# Side-chain swaps in a minibinder against a RelE/ParE family toxin

The starting design was a helical minibinder of 91 residues, set against a type II toxin-antitoxin system RelE/ParE family toxin from Micrococcaceae.

Target sequence: MTSLRVVTTKQADADINAATDHYVAQGNTKAALGFVDTLEEAKTLLSKHPHLGSLRFAIELNIAEIRAFTLQRFPYIIFYSLFADTIRIHRVLHTARDIPPRFLEN

Starting binder sequence: SNMSKEEKAAFVARALEILASGTEEEREELRRLSLELRLVVQAVKQLLHNFRNDPYLSEADIEAHKEALRDYLDDEDWERFLARIRELVAQ

The two are predicted to dock like this:
């Protein structure tokens, strides 16, 4: 069984940095480290099982083939796509604050 | 590895119950597991989340979750696990 390559976009990198900076600014280094560890574990799981993420946003928002994987413990969703043998993480968004209303609009 | 087939199936079943309705202490126990077991827990969590929140969950995506749990659940254990998830979601 072959693990797929996982890459992040510049925007996803910015999202990750913003999330970690938020926890550090709150004085919560343990949460910042926990977030990074949890994100890396999610990437490992997705590299092996890329179809675990839900297509809910693809269908409801008419954005083809984007998948959503919910982080354990932290209120963040990984938005990613599978292209060839690569997983591309597009965004890592806070469920309550970072998801644009039109992305979630019915 | 060290777990029997029965222990693997019991672990997955226990993880599902904790994720669905466990106490914070029980959830913290899941976080202290080895990396291998935490990845299994994350796969269970995502399937439960998809059943609860994705009205368009396809049979192909359900099959992908079965494959992710193949080392822990044989076909019979998988069918019982899937039946339990459907019961939990219906509540």

The binder's third helix formed the middle of the interface, running from target Glu41 past Phe69 and Thr70 to Arg56. On one side, its second helix reached target Arg73. On the other, a loop met target Ile59, and the fourth helix lay against target His49 and Leu52.

Every structure and binding verdict here came from computation, not experiment. Each mutant was made from, and compared with, the current lead, meaning the best design up to that point.

## Glutamine 42 to serine and asparagine 50 to arginine

In the third helix, binder Gln42 hydrogen-bonded to target Glu41 and touched Gln72, while binder Asn50 bonded to the target's Leu52 backbone and touched Ser54. With serine and arginine in their places, the predicted call was far worse. The mutant could not be placed reliably on the target. Lost hydrogen bonds may have contributed, but neither swap could be blamed alone.

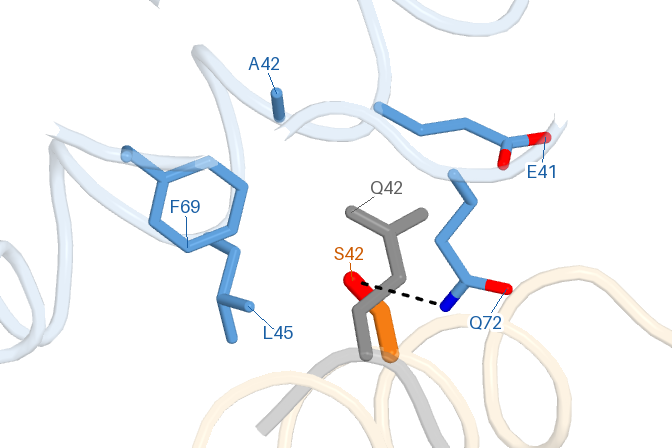
Binder glutamine 42 (gray) to serine (orange), with target Glu41, Leu45, Phe69 and Gln72 in blue. Only one of the repeated predictions is pictured each time, with dashes for its possible hydrogen bonds; the text follows the consensus of the predictions, so the two can differ.

## Alanine 68 to tryptophan

Binder Ala68, in the fourth helix, rested against target His49 and Leu52. Swapped into the current lead, tryptophan severely impaired predicted binding. No dependable arrangement of the complex emerged, perhaps because the large, rigid ring did not fit where the helix approached the target.

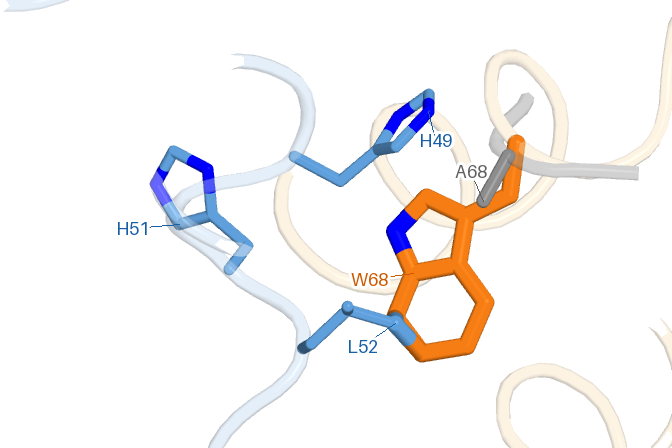
Binder alanine 68 to tryptophan, beside target His49, His51 and Leu52.

## Arginine 38 to histidine

Binder Arg38, in the third helix, formed a salt bridge with target Glu41. The histidine mutant was predicted to bind far worse, and its position on the target was uncertain. Histidine is shorter and usually uncharged, so it probably could not sustain that pairing.

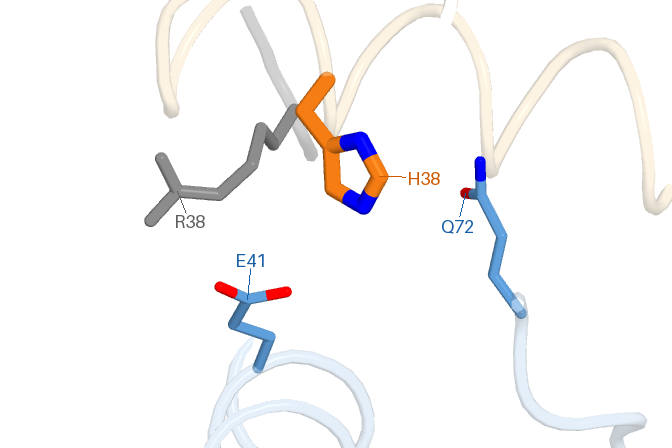
Binder arginine 38 to histidine, near target Glu41 and Gln72.

## Arginine 31 to tyrosine and histidine 65 to tyrosine

Binder Arg31, in the second helix, lay against the likewise positive target Arg73, and binder His65, in the fourth, touched target Leu52. With tyrosine at both positions, predicted affinity rose sharply, and this mutant became the current lead.

Binder Tyr31 still met target Arg73, while binder Tyr65 kept the contact with target Leu52 and added a hydrogen bond to its backbone. Elsewhere, binder Pro55 and Tyr56 settled against target Arg56, and losses included the salt bridge from binder Asp61 to target Arg67. Relief of charge repulsion and the new hydrogen bond were both plausible causes, but their shares could not be separated.

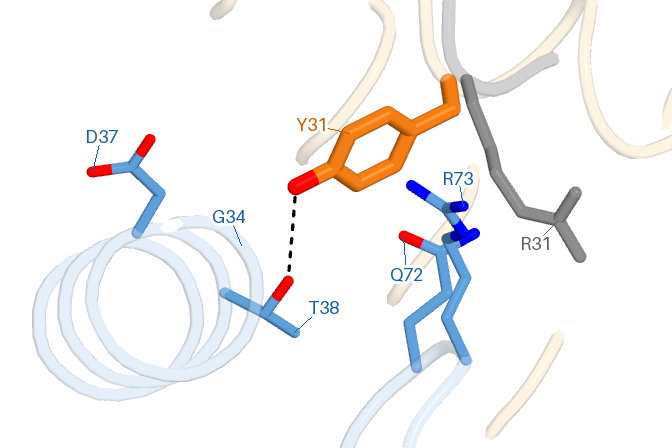
Binder arginine 31 to tyrosine, near target Thr38, Gln72 and Arg73.

## Tyrosine 56 to isoleucine and tyrosine 65 to methionine

The binder's loop residue Tyr56 spanned target Arg56, Ile59 and Glu60, and its Tyr65 held target Leu52. The isoleucine and methionine pair was computed to be strongly affinity-reducing. Binder Ile56 only grazed target Ile59, and binder Met65 found no lasting partner. Losing either ring's broad surface could have contributed.

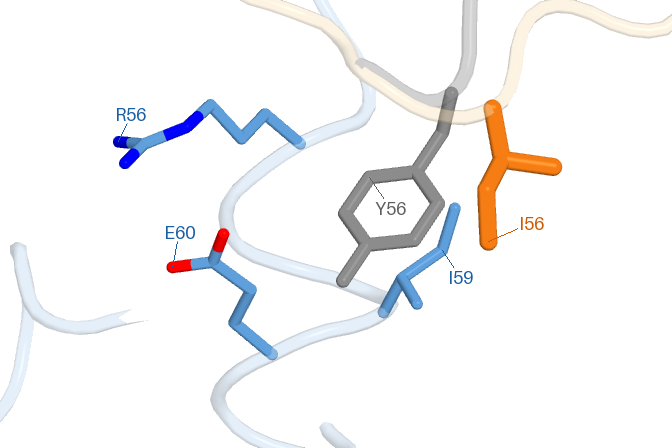
Binder tyrosine 56 to isoleucine, beside target Arg56, Ile59 and Glu60.

## Glutamine 42 to threonine and tyrosine 65 to phenylalanine

In the current lead, binder Gln42 touched target Glu41 and Gln72, and binder Tyr65 bonded to the target's Leu52 backbone. For threonine and phenylalanine together, the predicted call was no real difference, and neither was kept.

Binder Thr42 reached target Leu45 and Phe69 and hydrogen-bonded to Gln72. Binder Phe65, lacking the hydroxyl, still lay against target Leu52. The ring may therefore have mattered more than its hydrogen bond, although a gain from one swap could have hidden a loss from the other.

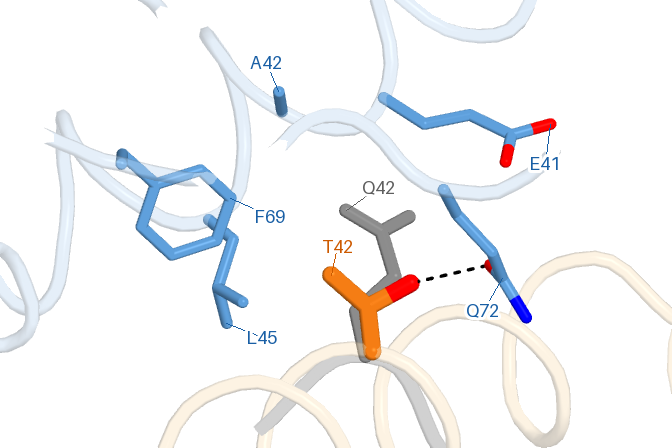
Binder glutamine 42 to threonine, among target Glu41, Leu45, Phe69 and Gln72.

## Leucine 39 to phenylalanine

Binder Leu39, in the third helix, leaned on target Glu41. Placed in the current lead, phenylalanine left predicted binding about the same and was not carried forward. The ring also reached target Thr44 and Leu45, but the wider contact brought no evident benefit.

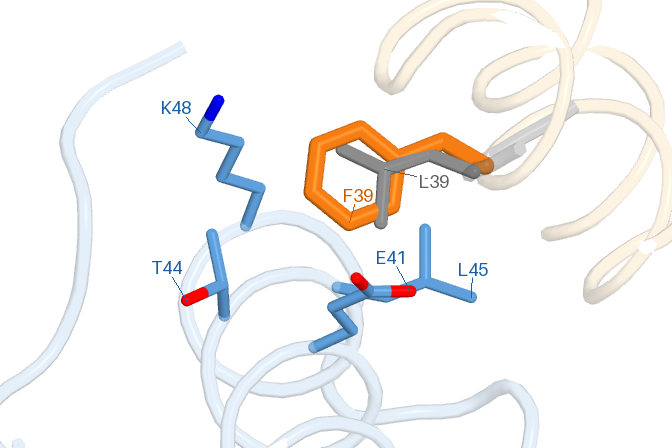
Binder leucine 39 to phenylalanine, beside target Glu41, Thr44 and Leu45.

## Leucine 39 to tryptophan

The same binder leucine, against target Glu41, was next changed to tryptophan. This mutant's interface was predicted to bind far worse. Tryptophan touched the same residues as phenylalanine and added a hydrogen bond to the target's Glu41 backbone, so the contacts did not explain the drop. Its greater bulk may have strained the fit.

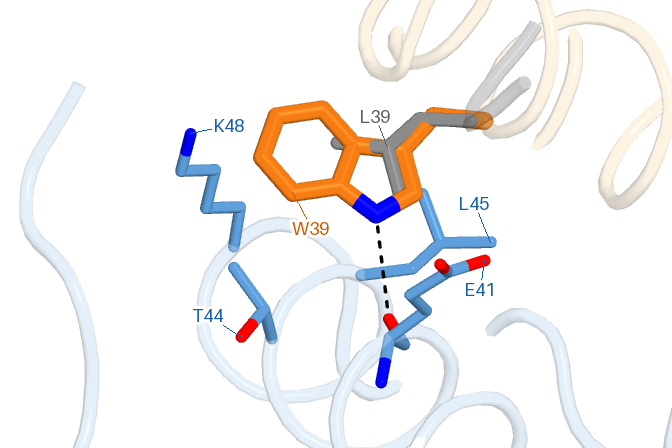
Binder leucine 39 to tryptophan, beside target Glu41, Thr44 and Leu45.

## Tyrosine 56 to leucine

Binder Tyr56, lying across target Arg56, Ile59 and Glu60, was replaced by leucine. Predicted affinity went down. Leucine only brushed target Ile59, and binder Pro55 lost contact with target Arg56, as in the isoleucine mutant. The longer, flat tyrosine seemed to hold this loop against the target better than either aliphatic side chain.

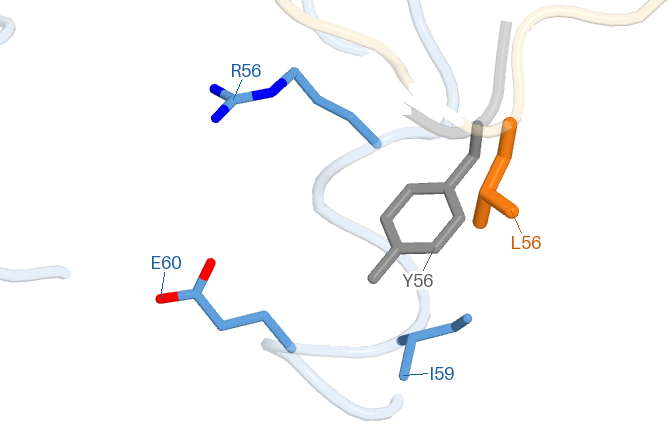
Binder tyrosine 56 to leucine, near target Arg56, Ile59 and Glu60.

## Alanine 68 to glutamate

Binder Ala68, against target His49 and Leu52, became glutamate. The swap was modelled as roughly affinity-neutral and was not kept. Glutamate hydrogen-bonded to target His49 and His51, but binder Tyr65 lost its hold on target Leu52. A flexible side chain apparently fitted here, with its gains perhaps cancelled by that neighbouring loss.

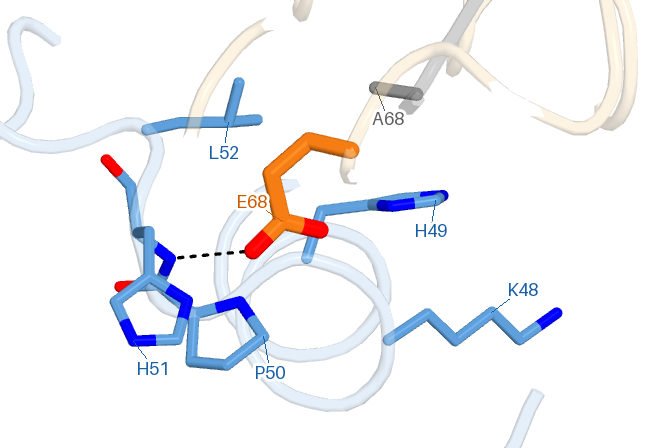
Binder alanine 68 to glutamate, among target His49, His51 and Leu52.

## Valine 41 to glutamine and alanine 64 to tryptophan

Binder Val41, in the third helix, scarcely reached target Gln72, while binder Ala64, in the fourth, sat against target His51. For glutamine and tryptophan together, the predicted call was far worse. No trustworthy placement was found. Crowding of target His51 by tryptophan was a reasonable suspicion, though neither swap was tried alone.

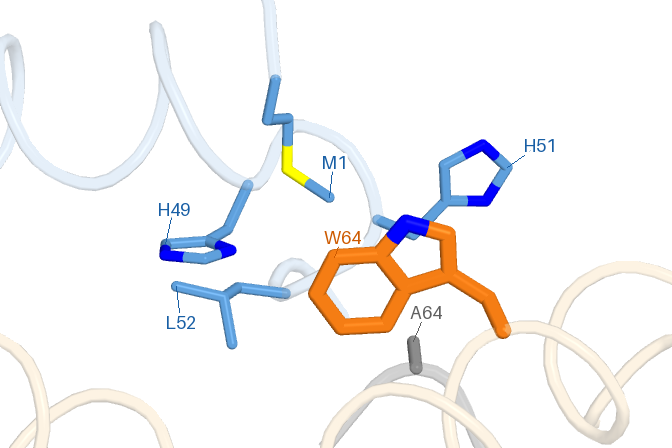
Binder alanine 64 to tryptophan, near target His49, His51 and Leu52.

## Tyrosine 31 to leucine and alanine 68 to glutamine

Binder Tyr31 rested on target Arg73, and binder Ala68 on target His49 and Leu52. Swapped into the current lead, leucine and glutamine greatly weakened predicted binding, leaving the complex too uncertain to read contacts from. Since the similarly sized glutamate had been tolerated at position 68, the missing ring at 31 was a possible cause, though unproven.

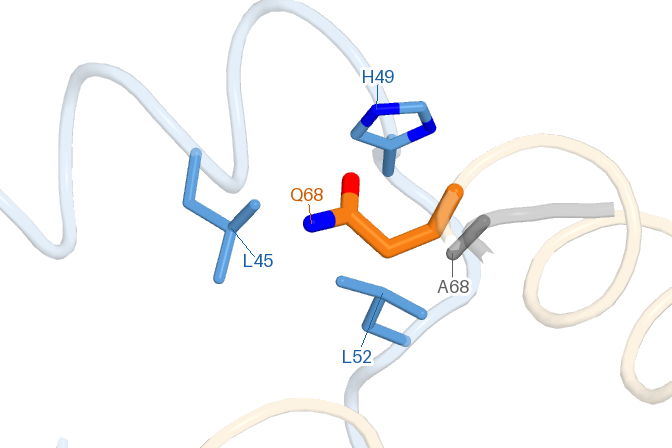
Binder alanine 68 to glutamine, near target Leu45, His49 and Leu52.

## Tyrosine 65 to leucine

Binder Tyr65 both touched target Leu52 and bonded to its backbone. The leucine mutant was expected to bind far worse. Leucine kept the contact but could not make the bond, and binder Pro55 slipped off target Arg56. Taken with the tolerated phenylalanine mutant, this suggested that the position needed an aromatic shape beyond simple hydrophobicity.

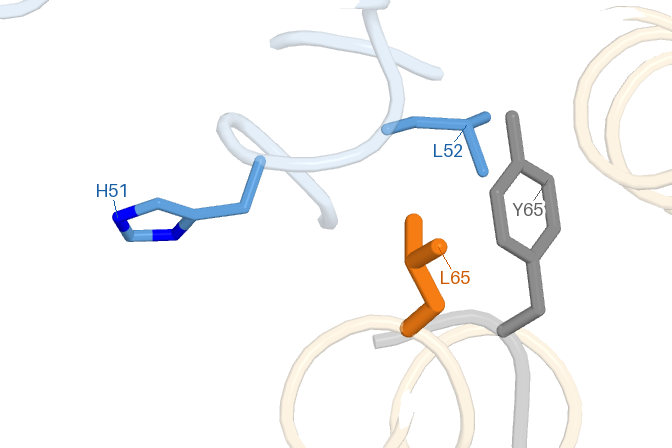
Binder tyrosine 65 to leucine, beside target His51 and Leu52.

## Glutamate 67 to glycine

Binder Glu67, in the fourth helix, made only glancing contact with target His49. With glycine there, predicted affinity fell steeply. The contacts were essentially unchanged and offered no explanation. Glycine favors helices poorly, so it may have loosened the segment carrying binder Tyr65 and Ala68.

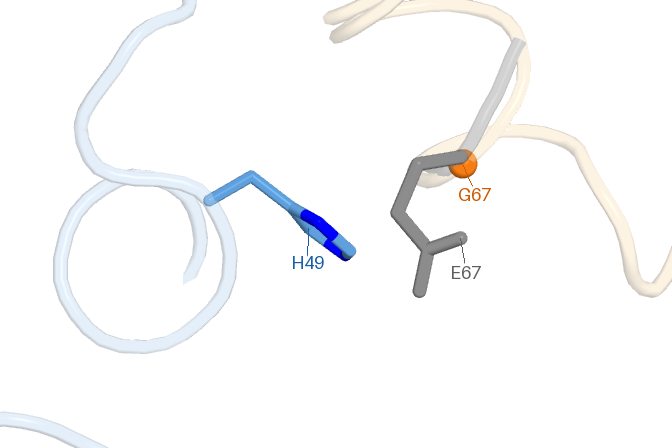
Binder glutamate 67 to glycine, near target His49.

## Glutamine 42 to methionine

Binder Gln42, touching target Glu41 and Gln72, became methionine. The swap was predicted to be affinity-enhancing, and this mutant became the current lead.

Methionine kept those contacts and extended to target Ala42, Leu45 and Phe69, while binder Asp61 regained its salt bridge with target Arg67. A flexible, nonpolar chain probably suited this hydrophobic patch better than an amide did. The salt bridge was a weaker explanation, since it had also returned in unimproved and poorer mutants.

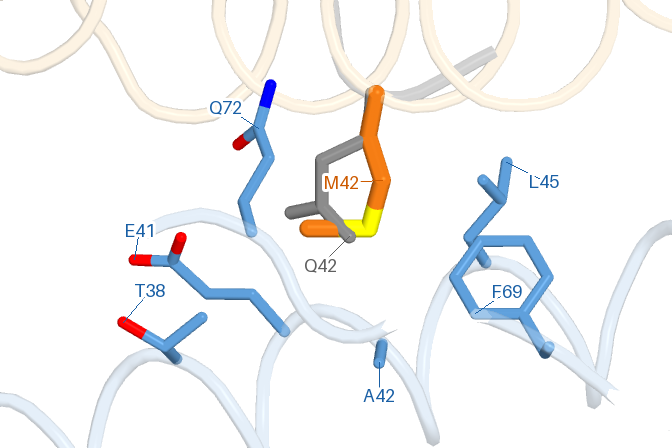
Binder glutamine 42 to methionine, among target Glu41, Ala42, Leu45, Phe69 and Gln72.

## Arginine 38 to alanine and lysine 45 to arginine

Along the third helix, binder Arg38 paired with target Glu41, and binder Lys45 touched target Gln72. For alanine and arginine in their places, the predicted call was worse. Binder Arg45 added a hydrogen bond to the target's Thr70 backbone, but binder Ala38 hardly reached target Glu41, and binder Asp61 lost its salt bridge too. As with histidine earlier, removing the charge at position 38 was the likely cost, though this pair did not isolate it.

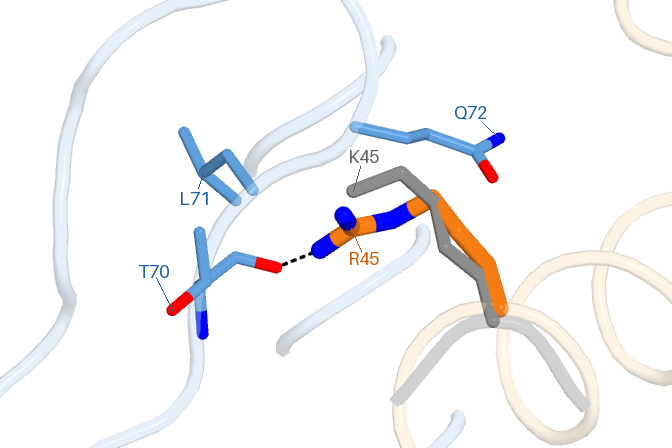
Binder lysine 45 to arginine, beside target Thr70, Leu71 and Gln72.

## Asparagine 53 to histidine

Binder Asn53, at the end of the third helix, made a backbone hydrogen bond to target Arg56. Put into the current lead, histidine did not appreciably alter predicted binding and was not kept. The backbone bond went to target Asn106 instead, apparently an even exchange.

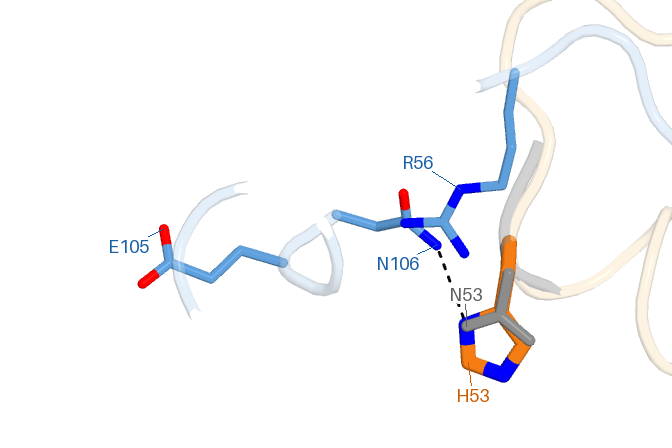
Binder asparagine 53 to histidine, near target Arg56, Glu105 and Asn106.

## Asparagine 53 to tryptophan and tyrosine 65 to isoleucine

Binder Asn53 bonded to target Arg56, and binder Tyr65 to target Leu52. With tryptophan and isoleucine there, the interface was predicted to bind far worse. Binder Trp53 lay against target Arg56, Glu105 and Asn106, while binder Ile65 touched target Leu52 without a hydrogen bond. The bond from binder His49 to target Thr70 also disappeared. The result matched the other nonaromatic swaps at position 65, although tryptophan may have contributed.

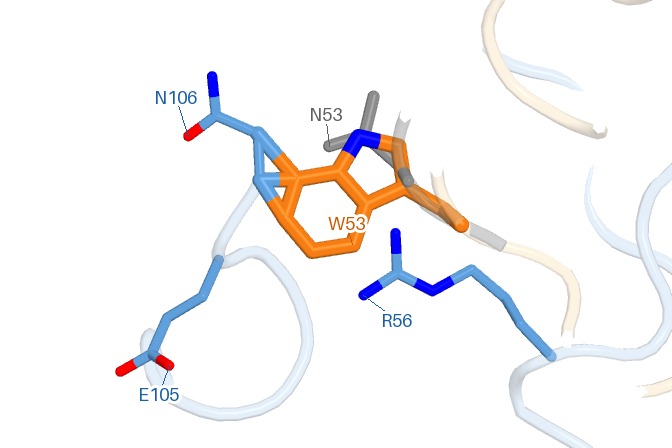
Binder asparagine 53 to tryptophan, near target Arg56, Glu105 and Asn106.

## The resulting design

The best design overall carried arginine 31 to tyrosine, histidine 65 to tyrosine and glutamine 42 to methionine. Its interface was modelled with confidence, and it was predicted to bind far better than the start.

Final binder sequence: SNMSKEEKAAFVARALEILASGTEEEREELYRLSLELRLVVMAVKQLLHNFRNDPYLSEADIEAYKEALRDYLDDEDWERFLARIRELVAQ

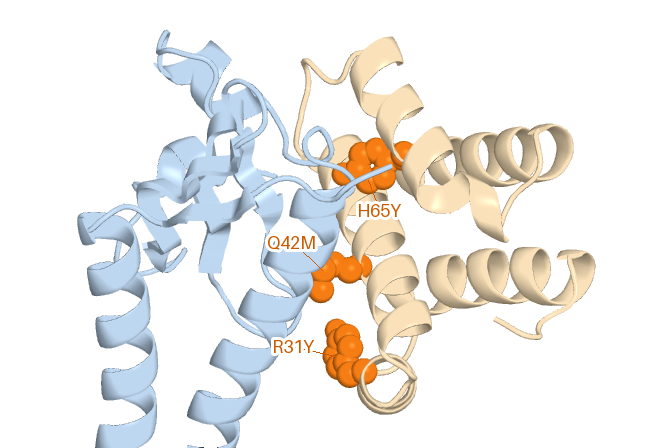
The whole final complex, with the target pale blue, the binder pale orange and the side chains that differ from the start as orange spheres.

## What this target wants from a binder

At the centre, the predictions favored methionine at binder position 42, against target Ala42, Leu45 and Phe69, with arginine at binder position 38 to pair with target Glu41. Binder Gln46, His49 and Asn50 supplied hydrogen bonds to target Thr70 and Leu52, though none was tested alone.

Around that centre, the predictions favored aromatic rings: binder Tyr56 across target Arg56, Ile59 and Glu60, and binder Tyr65, or possibly phenylalanine, against target Leu52. Binder Tyr31 appeared to suit target Arg73, although that position was only ever changed alongside another.

The predictions argued against aliphatic replacements at binder positions 56 and 65, loss of the positive charge at 38, glycine at 67, and tryptophan at 39, 68 and perhaps 64. Extra contacts at binder positions 39 and 68 brought no predicted gain, so a side chain's fit seemed to matter more than how much of the target it touched.